Biochemist: A phenylalanine lies on a strand at this site, not far from a helix bearing an arginine and a glutamate. The target is a DUF5666 domain-containing protein from the Cyanobacteriota/Melainabacteria group, and the binder is a nanobody, numbered sequentially along its chain.

The target sequence is: MKNSLKLTAVILFSIFTVNSAPSQNAMEVKPIELVNNPAVYLNKDVKMSAQFDKFSTLGLDYKKAFRDSKDYISVLIKRPDVNKEYTIPLSELKLILKREAAEKLLDIESGDRVQIVGKVFSTALNDPWVDVTELKNLDPDKKKDLDEDTDL

The starting nanobody is: EVQLLESGGGLVQPGGSLRLSCAASGRYLSLYTLGWFRQAPGKGREFVATISFLSRTTYYGDSVKGRFTISRDNSKNTAYLQMNSLRAEDTAVYYCAASVNDGEPLRHPEGYDYWGQGTQVTVSS

Here is the predicted structure of the unmutated complex.
């Protein structure tokens, strides 16, 4: 008989939380696990922490995982678990994002910690190819004061 | 998209100096290879200088090496060409260009995606 508004409210509240933003529903993964198991993550949203290395054109205009270099740019991250200054970046992981968004990251530098969210859209070359939807610099503002103090 | 506007051209005597600027609008230049080309009357576009966005490596045409310096200031969204020890054969329209590519030295005009309208440099006594 008293079935009630409480049950209905709880159900509605639960439904709203299920439709959260993609970054909240992304599978947390280490970059090396993704590289070693690309097929497991195909078509899934992933979230990872990494050290930024540099922007690159790696993988752009490749027919089997096509992203146009006029609209996109690649990001390379440092290899995890390696404590060396001259290691090759983790180039097996193709991280690709809109060029317009990447251009706005004027303060990002090699070594900065980043959080990356995206969808694995291809396993071409047996590598994970990620359509990056969020690249967040966790170490911003290191150079801002120096740029404002330019007398020359 | 990317709109490039050159400035700083003019008349200068042999041995003089000029600094050309290339201001960009519409997009930030931070992720573009930048180049300078020049065109004298009746000739094709000649490579002058390029600077990659990734390594910031510079390359120069043989006729300008040691006299010209390409640079960029990403915070001002501007590229520069410092021209020293100018000669009569440096007389040309100078063009700024930008490319999405970074994997190889871009010494040919067809490697560049965006172009400015040019600025005249005249070296005359």
């Amino acid at each position: 008989m008293k079935n009630s508004l409480k049950l209905t409210a709880v159900i509605l509240f639960s439904i709203f939380t299920v439709n959260s933003a993609p970054s909240q529903n992304a599978m947390e993964v280490k970059p090396i696990e993704l590289v070693n198991n690309p097929a497991v993550y195909l078509n899934k949203d992933v979230k990872m922490s990494a050290q930024f290395d540099k922007f690159s054109t790696l993988g752009l205009d490749y027919k089997k995982a096509f992203r146009d270099s006029k609209d996109y740019i690649s990001v390379l991250i440092k290899r995890p678990d390696v404590n060396k200054e001259y290691t090759i970046p983790l180039s097996e992981l193709k991280l690709i994002l809109k060029r317009e968004a990447a251009e706005k990251l004027l303060d990002i530098e090699s070594g900065d910690r980043v959080q990356i969210v995206g969808k694995v859209f291809s396993t071409a070359l047996n590598d994970p190819w990620v359509d990056v939807t969020e690249l967040k610099n966790l170490d911003p503002d290191k150079k801002k004061d120096l740029d404002e103090d330019t007398d020359l | 998209e990317v709109q490039l506007l050159e400035s700083g051209g003019g008349l200068v005597q042999p041995g003089g100096s000029l600094r050309l600027s290339c201001a960009a609008s519409g997009r930030y230049l931070s992720l573009y290879t930048l180049g300078w080309f020049r065109q004298a009357p009746g000739k094709g576009r000649e490579f002058v200088a390029t600077i990659s966005f990734l390594s910031r490596t510079t390359y120069y045409g043989d006729s300008v090496k040691g006299r010209f310096t390409i640079s960029r200031d990403n915070s001002k969204n501007t590229a520069y060409l410092q021209m020293n020890s100018l000669r009569a054969e440096d007389t040309a329209v100078y063009y700024c260009a930008a490319s999405v590519n970074d994997g190889e030295p871009l010494r040919h005009p067809e490697g560049y995606d965006y172009w400015g309208q040019g600025t005249q440099v005249t070296v005359s006594s």

Structural biologist: All structures and outcomes here are computed, not measured. Initially, the binder's Leu31 rests against target Phe55, Ile73, Ala102 and Glu103. Binder Arg27 and Tyr32 also engage Glu103, while Leu31 and Val100 make backbone hydrogen bonds to target Arg99.

Biochemist: What happens with Arg27Ser in CDR1, Leu54Ile in CDR2 and Asp102Asn in CDR3?

Structural biologist: Predicted binding is far weaker, so the starting design remains the incumbent. Arg27 forms a salt bridge with target Glu103, whereas Leu54 only grazes target Phe55, and Asp102 target Thr57. Losing either charge might matter, but the mutant has no reliable pose to inspect.

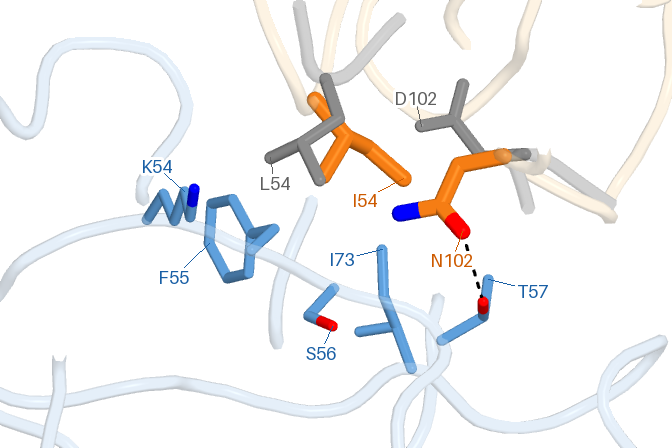
Leu54Ile and Asp102Asn near target Phe55 and Thr57, with old side chains gray, new ones orange and target residues blue. Dashes in these pictures mark polar contacts in a single prediction; the text counts only contacts that most of the models share.

Biochemist: And Tyr28Phe, Leu54Met and Val100Asp?

Structural biologist: A large predicted loss, with the binding position uncertain. Tyr28 in CDR1 lies against target Glu103, Lys104 and Leu106, and Val100 in CDR3 against target Ser69, Lys70 and Arg99. Aspartate may be costly to bury there, even among positive charges, though the substitutions cannot be separated.

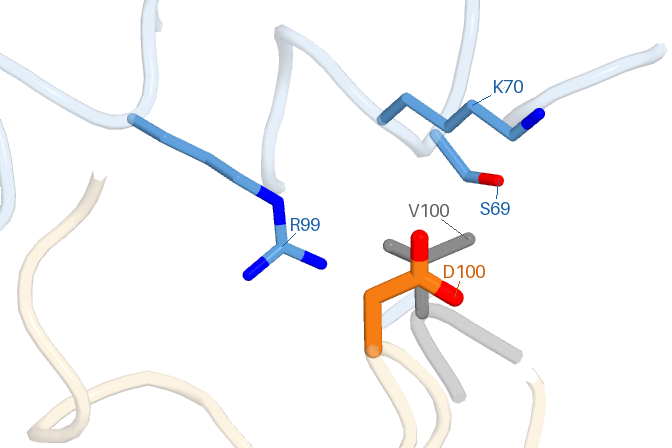
Val100Asp beside target Ser69, Lys70 and Arg99.

Biochemist: What about Asp102Lys alone?

Structural biologist: It is expected to hurt. Aspartate hardly reaches target Thr57, and the mutant's pose is unreliable, so contacts offer little explanation. A positive charge may be unwelcome at a site containing Lys70 and Arg99.

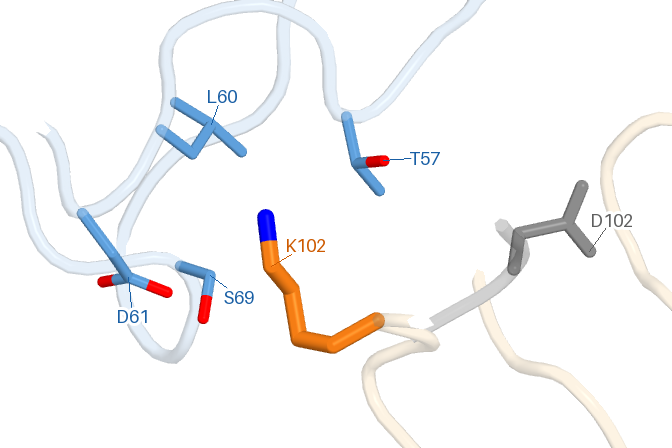
Asp102Lys, laid onto the earlier design's pose, with target Thr57, Leu60, Asp61 and Ser69.

Biochemist: How does Leu54Ser fare?

Structural biologist: Predicted affinity increases, making this the incumbent. Serine, like leucine, only brushes target Phe55, but neighbouring binder Phe53 now packs against that ring. Binder Arg27 loses its packing on Glu103 and nears the like-charged Arg99. Perhaps the smaller side chain lets CDR2 settle closer.

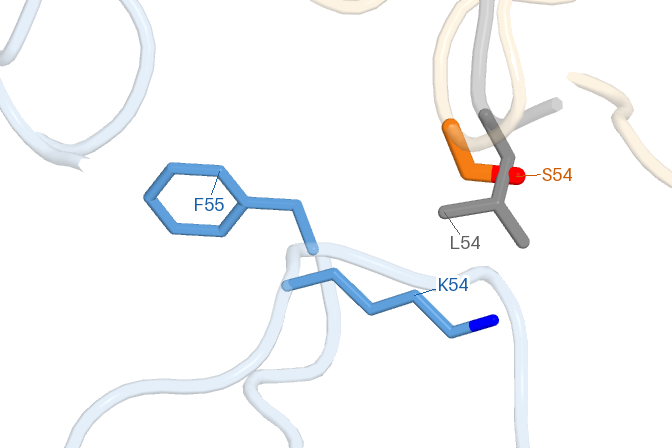
Leu54Ser beside target Lys54 and Phe55.

Biochemist: What does Tyr32Val do in CDR1?

Structural biologist: This mutant is a poorer predicted binder and is dropped. In the incumbent, tyrosine lightly touches target Arg99 and Glu103; valine makes no consistent contact. Binder Tyr28 also leaves target Lys104, and binder Ser30 loses its hydrogen bond to the Glu103 backbone, suggesting that the ring supports the loop.

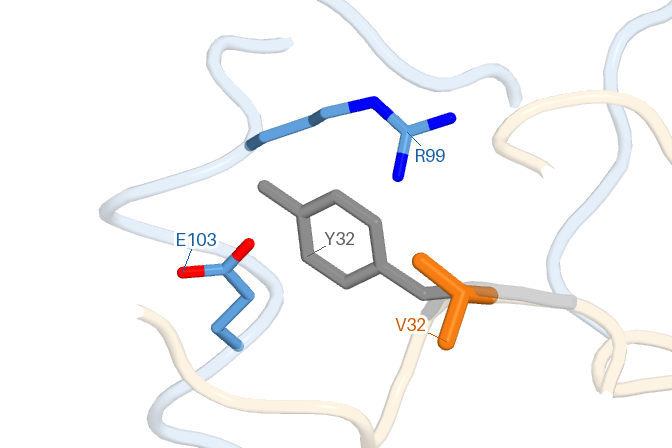
Tyr32Val near target Arg99 and Glu103.

Biochemist: Suppose Ser30Leu is paired with Asp102Tyr.

Structural biologist: Predicted affinity decreases sharply, and neither carries forward. Leucine lacks the hydroxyl that serine can offer the target's Glu103 backbone, while tyrosine puts a bulky ring where aspartate skims Thr57. With no dependable pose, the cause stays open.

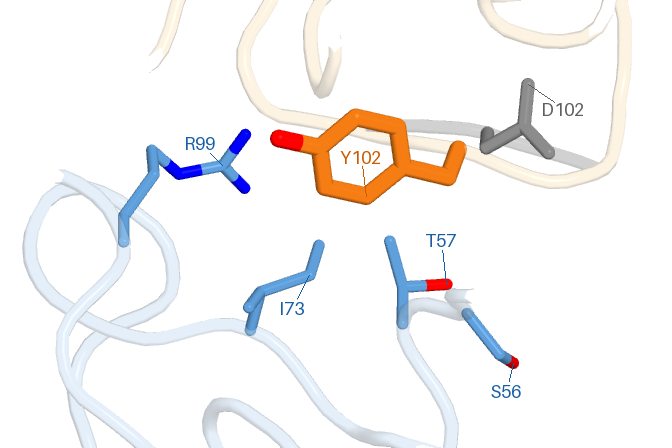
Asp102Tyr, laid onto the earlier design's pose, with target Ser56, Thr57, Ile73 and Arg99.

Biochemist: And Ser52Asp with Ser54Asn, both in CDR2?

Structural biologist: A predicted gain, and both enter the incumbent. Going beyond serine's glancing contact, asparagine packs against target Lys54 and hydrogen-bonds to the Phe55 backbone, a natural partner for an amide. The pose shifts, and binder Asp113 packs on target Lys70. Position 52 makes no lasting contact either way, but could act indirectly.

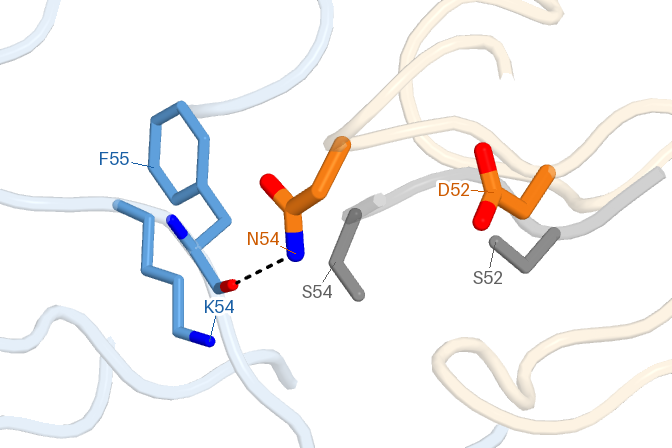
Ser54Asn and Ser52Asp with target Lys54 and Phe55.

Biochemist: What comes of Val100Asp, Pro105Gly and Leu106Thr in CDR3?

Structural biologist: The mutant is a much poorer predicted binder and is discarded. It has no trustworthy pose. Binder Pro105 and Leu106 have no regular target contacts, though replacing them could loosen the loop. Val100Asp again accompanies a large drop, hinting that packing against target Lys70 and Arg99 needs a nonpolar side chain.

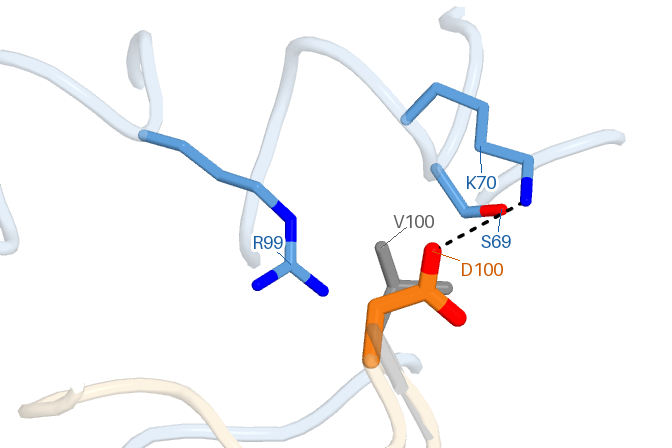
Val100Asp with target Ser69, Lys70 and Arg99.

Biochemist: How about Leu31Tyr with Tyr114Thr?

Structural biologist: Together they are expected to hurt badly, so the incumbent stands. Leu31 sits among target Phe55, Ile73, Ala102 and Glu103, while Tyr114 in CDR3 merely grazes Lys70. Tyrosine may be too big for leucine's niche, although no credible pose emerges to check.

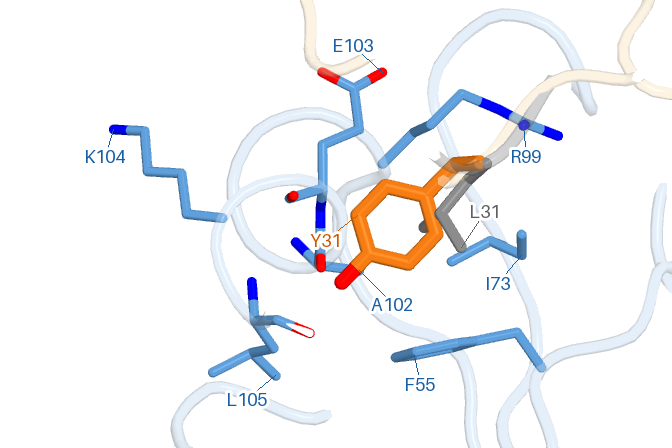
Leu31Tyr, laid onto the earlier design's pose, among target Phe55, Ile73, Arg99, Ala102 and Glu103.

Biochemist: What follows from Tyr32Phe and Asn54Ser?

Structural biologist: Predicted binding is stronger, and this mutant takes over. Phenylalanine gives up tyrosine's hydrogen bond to target Glu103 and its packing on Arg99. Serine leaves target Lys54 but keeps the bond to the Phe55 backbone.

The pose shifts: binder Phe53 gains target Ser56 and Thr57, and binder Arg56 forms a salt bridge with target Glu109. Meanwhile, binder Tyr28 loses a backbone bond to Glu103, and Val100 its packing on Ser69 and Lys70. The new seating may explain the gain, but neither substitution can take sole credit.

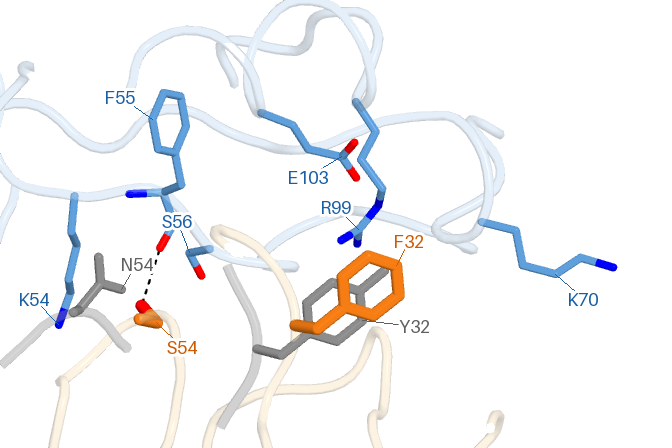
Asn54Ser and Tyr32Phe with target Lys54, Phe55, Arg99 and Glu103.

Biochemist: And Ser30Ile with Asn101Ser?

Structural biologist: Predicted affinity is essentially unchanged, and the incumbent stays. Isoleucine trades serine's hydrogen bond to the target's Glu103 backbone for packing on Glu103 and Leu106, possibly an even exchange. In CDR3, position 101 loses a faint contact with target Thr57.

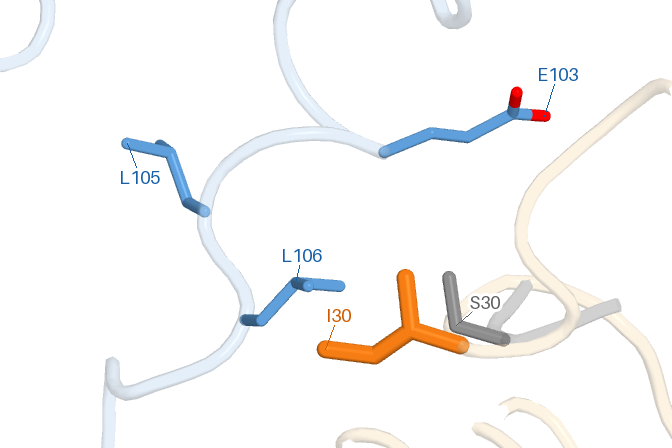
Ser30Ile beside target Glu103, Leu105 and Leu106.

Biochemist: What is the effect of Leu31Trp with Arg56Thr?

Structural biologist: A large predicted loss, so both are rejected. No convincing pose is found. Tryptophan probably crowds the space by target Phe55 and Ile73, as tyrosine may, but threonine in CDR2 also cannot keep the salt bridge to target Glu109.

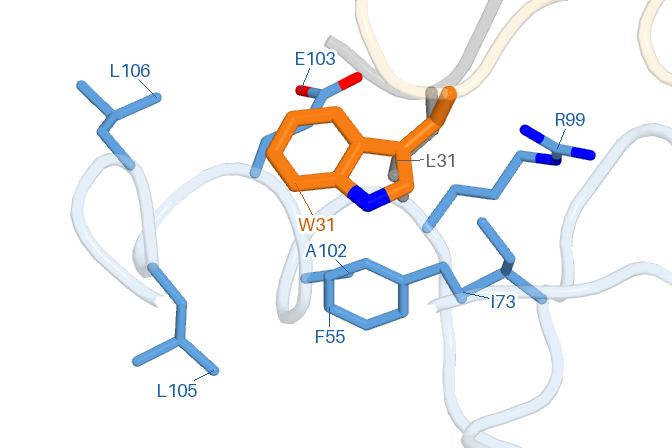
Leu31Trp among target Phe55, Ile73, Ala102 and Glu103.

Biochemist: What about Phe53Leu and Asp102Ser?

Structural biologist: Predicted binding is much weaker, leaving the incumbent in place. Phe53 packs across target Phe55, Ser56, Thr57 and Ile73, which leucine only skims. Binder Asp102 by now packs against and hydrogen-bonds to Ser56 and Thr57; serine retains just the packing on Thr57.

The pose moves, restoring some contacts of binder Arg27 and Val100 but breaking others, including the salt bridge to Glu109. Both substitutions seem to weaken the hold on the same patch.

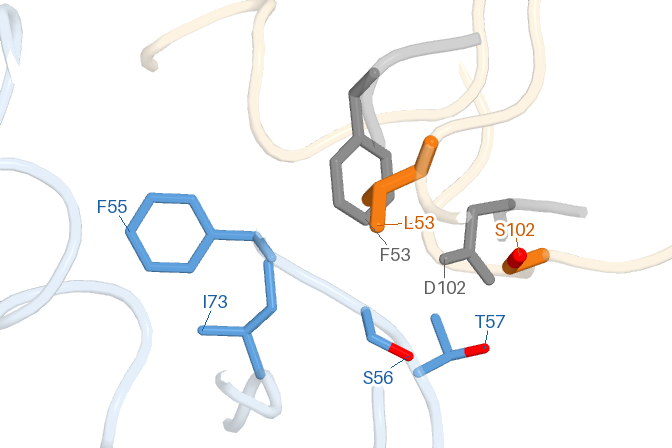
Phe53Leu and Asp102Ser with target Phe55, Ser56, Thr57 and Ile73.

Biochemist: How do Tyr28His, Ser30Ile and Leu34Val fare in CDR1?

Structural biologist: They make a better predicted binder, which becomes the incumbent. Histidine keeps tyrosine's contact with target Leu106 but leaves Glu103 and Lys104. Isoleucine again swaps a hydrogen bond for packing on Glu103 and Leu106, while position 34 stays off the interface. The smaller ring may complement isoleucine, but these contacts do not settle why the combination gains.

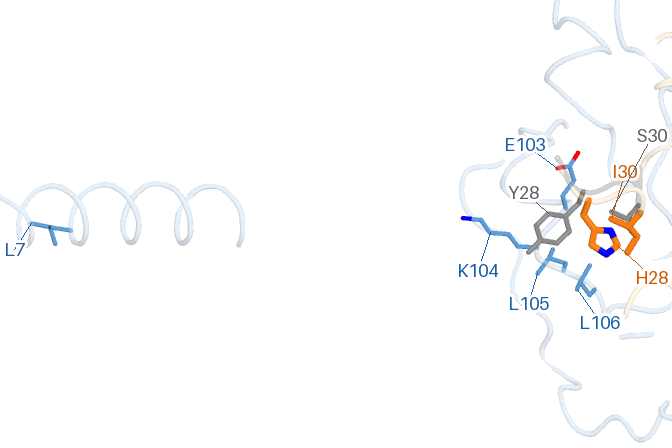
Tyr28His and Ser30Ile beside target Glu103, Lys104 and Leu106.

Biochemist: And the conservative pair Arg27Lys and Val100Leu?

Structural biologist: Predicted affinity decreases, so neither is kept. Lysine loses arginine's salt bridge, only brushing target Glu103 and Lys70. Leucine retains valine's packing on Lys70 and backbone bond to Arg99, but no longer packs on Arg99. Binder His28 gains Glu103 and Leu31 gains Arg99, while Asp102 loses packing on target Ser56. Arginine's reach and valine's compactness may both matter.

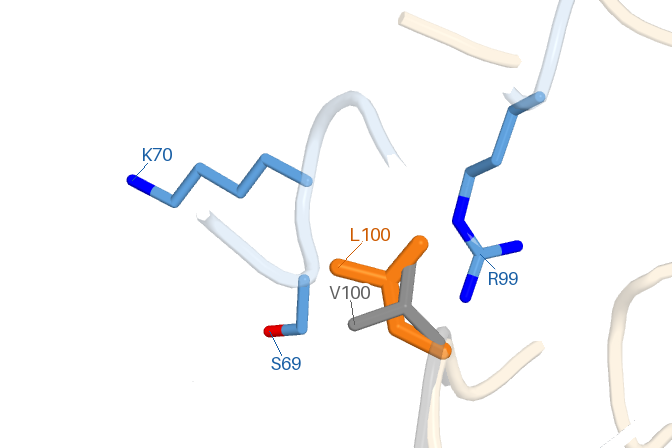
Val100Leu beside target Ser69, Lys70 and Arg99.

Biochemist: What happens with Phe53Tyr and Asp102Ser?

Structural biologist: A large predicted loss, and the incumbent holds. Tyrosine hydrogen-bonds to target Arg99 and keeps Ile73, but abandons Phe55, Ser56 and Thr57; its hydroxyl may draw the ring away. Serine loses aspartate's hydrogen bonds to Ser56 and Thr57. Since both Phe53 mutants contain Asp102Ser, that substitution could account for much of either drop.

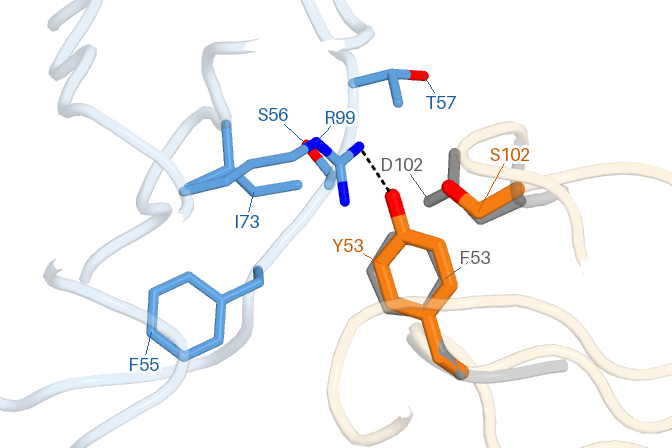
Phe53Tyr and Asp102Ser with target Phe55, Ser56, Thr57, Ile73 and Arg99.

Biochemist: Which design comes out best overall?

Structural biologist: The incumbent carrying Tyr28His, Ser30Ile, Tyr32Phe, Leu34Val, Ser52Asp and Leu54Ser. Its predicted binding is far stronger than the starting design's, and its interface is modelled with confidence.

Its sequence is: EVQLLESGGGLVQPGGSLRLSCAASGRHLILFTVGWFRQAPGKGREFVATIDFSSRTTYYGDSVKGRFTISRDNSKNTAYLQMNSLRAEDTAVYYCAASVNDGEPLRHPEGYDYWGQGTQVTVSS

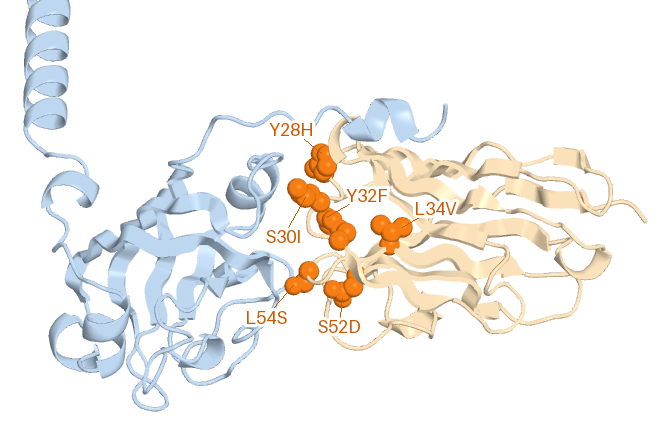
The final complex, with the target pale blue, the binder pale orange and side chains that differ from the start as orange spheres.

Biochemist: So what does this target want from a binder?

Structural biologist: The predictions favor nonpolar side chains of the right size around target Phe55 and Ile73, supplied by binder Leu31 and Phe53, with compact Val100 against target Lys70 and Arg99. Polar contacts surround them: binder Arg27 pairs with Glu103, a small polar residue at 54 bonds to the Phe55 backbone, and Asp102 bonds to target Ser56 and Thr57. Binder His28 and Ile30 cover target Leu106, and position 32 appears to need an aromatic ring, though not a hydroxyl.

On the binder, they argue against valine at 32 and lysine at 102, each seen alone. More tentatively, because these changes come in combinations, they disfavor large rings at 31, aspartate at 100, and replacing Arg27, Phe53 or Asp102 even with a close relative.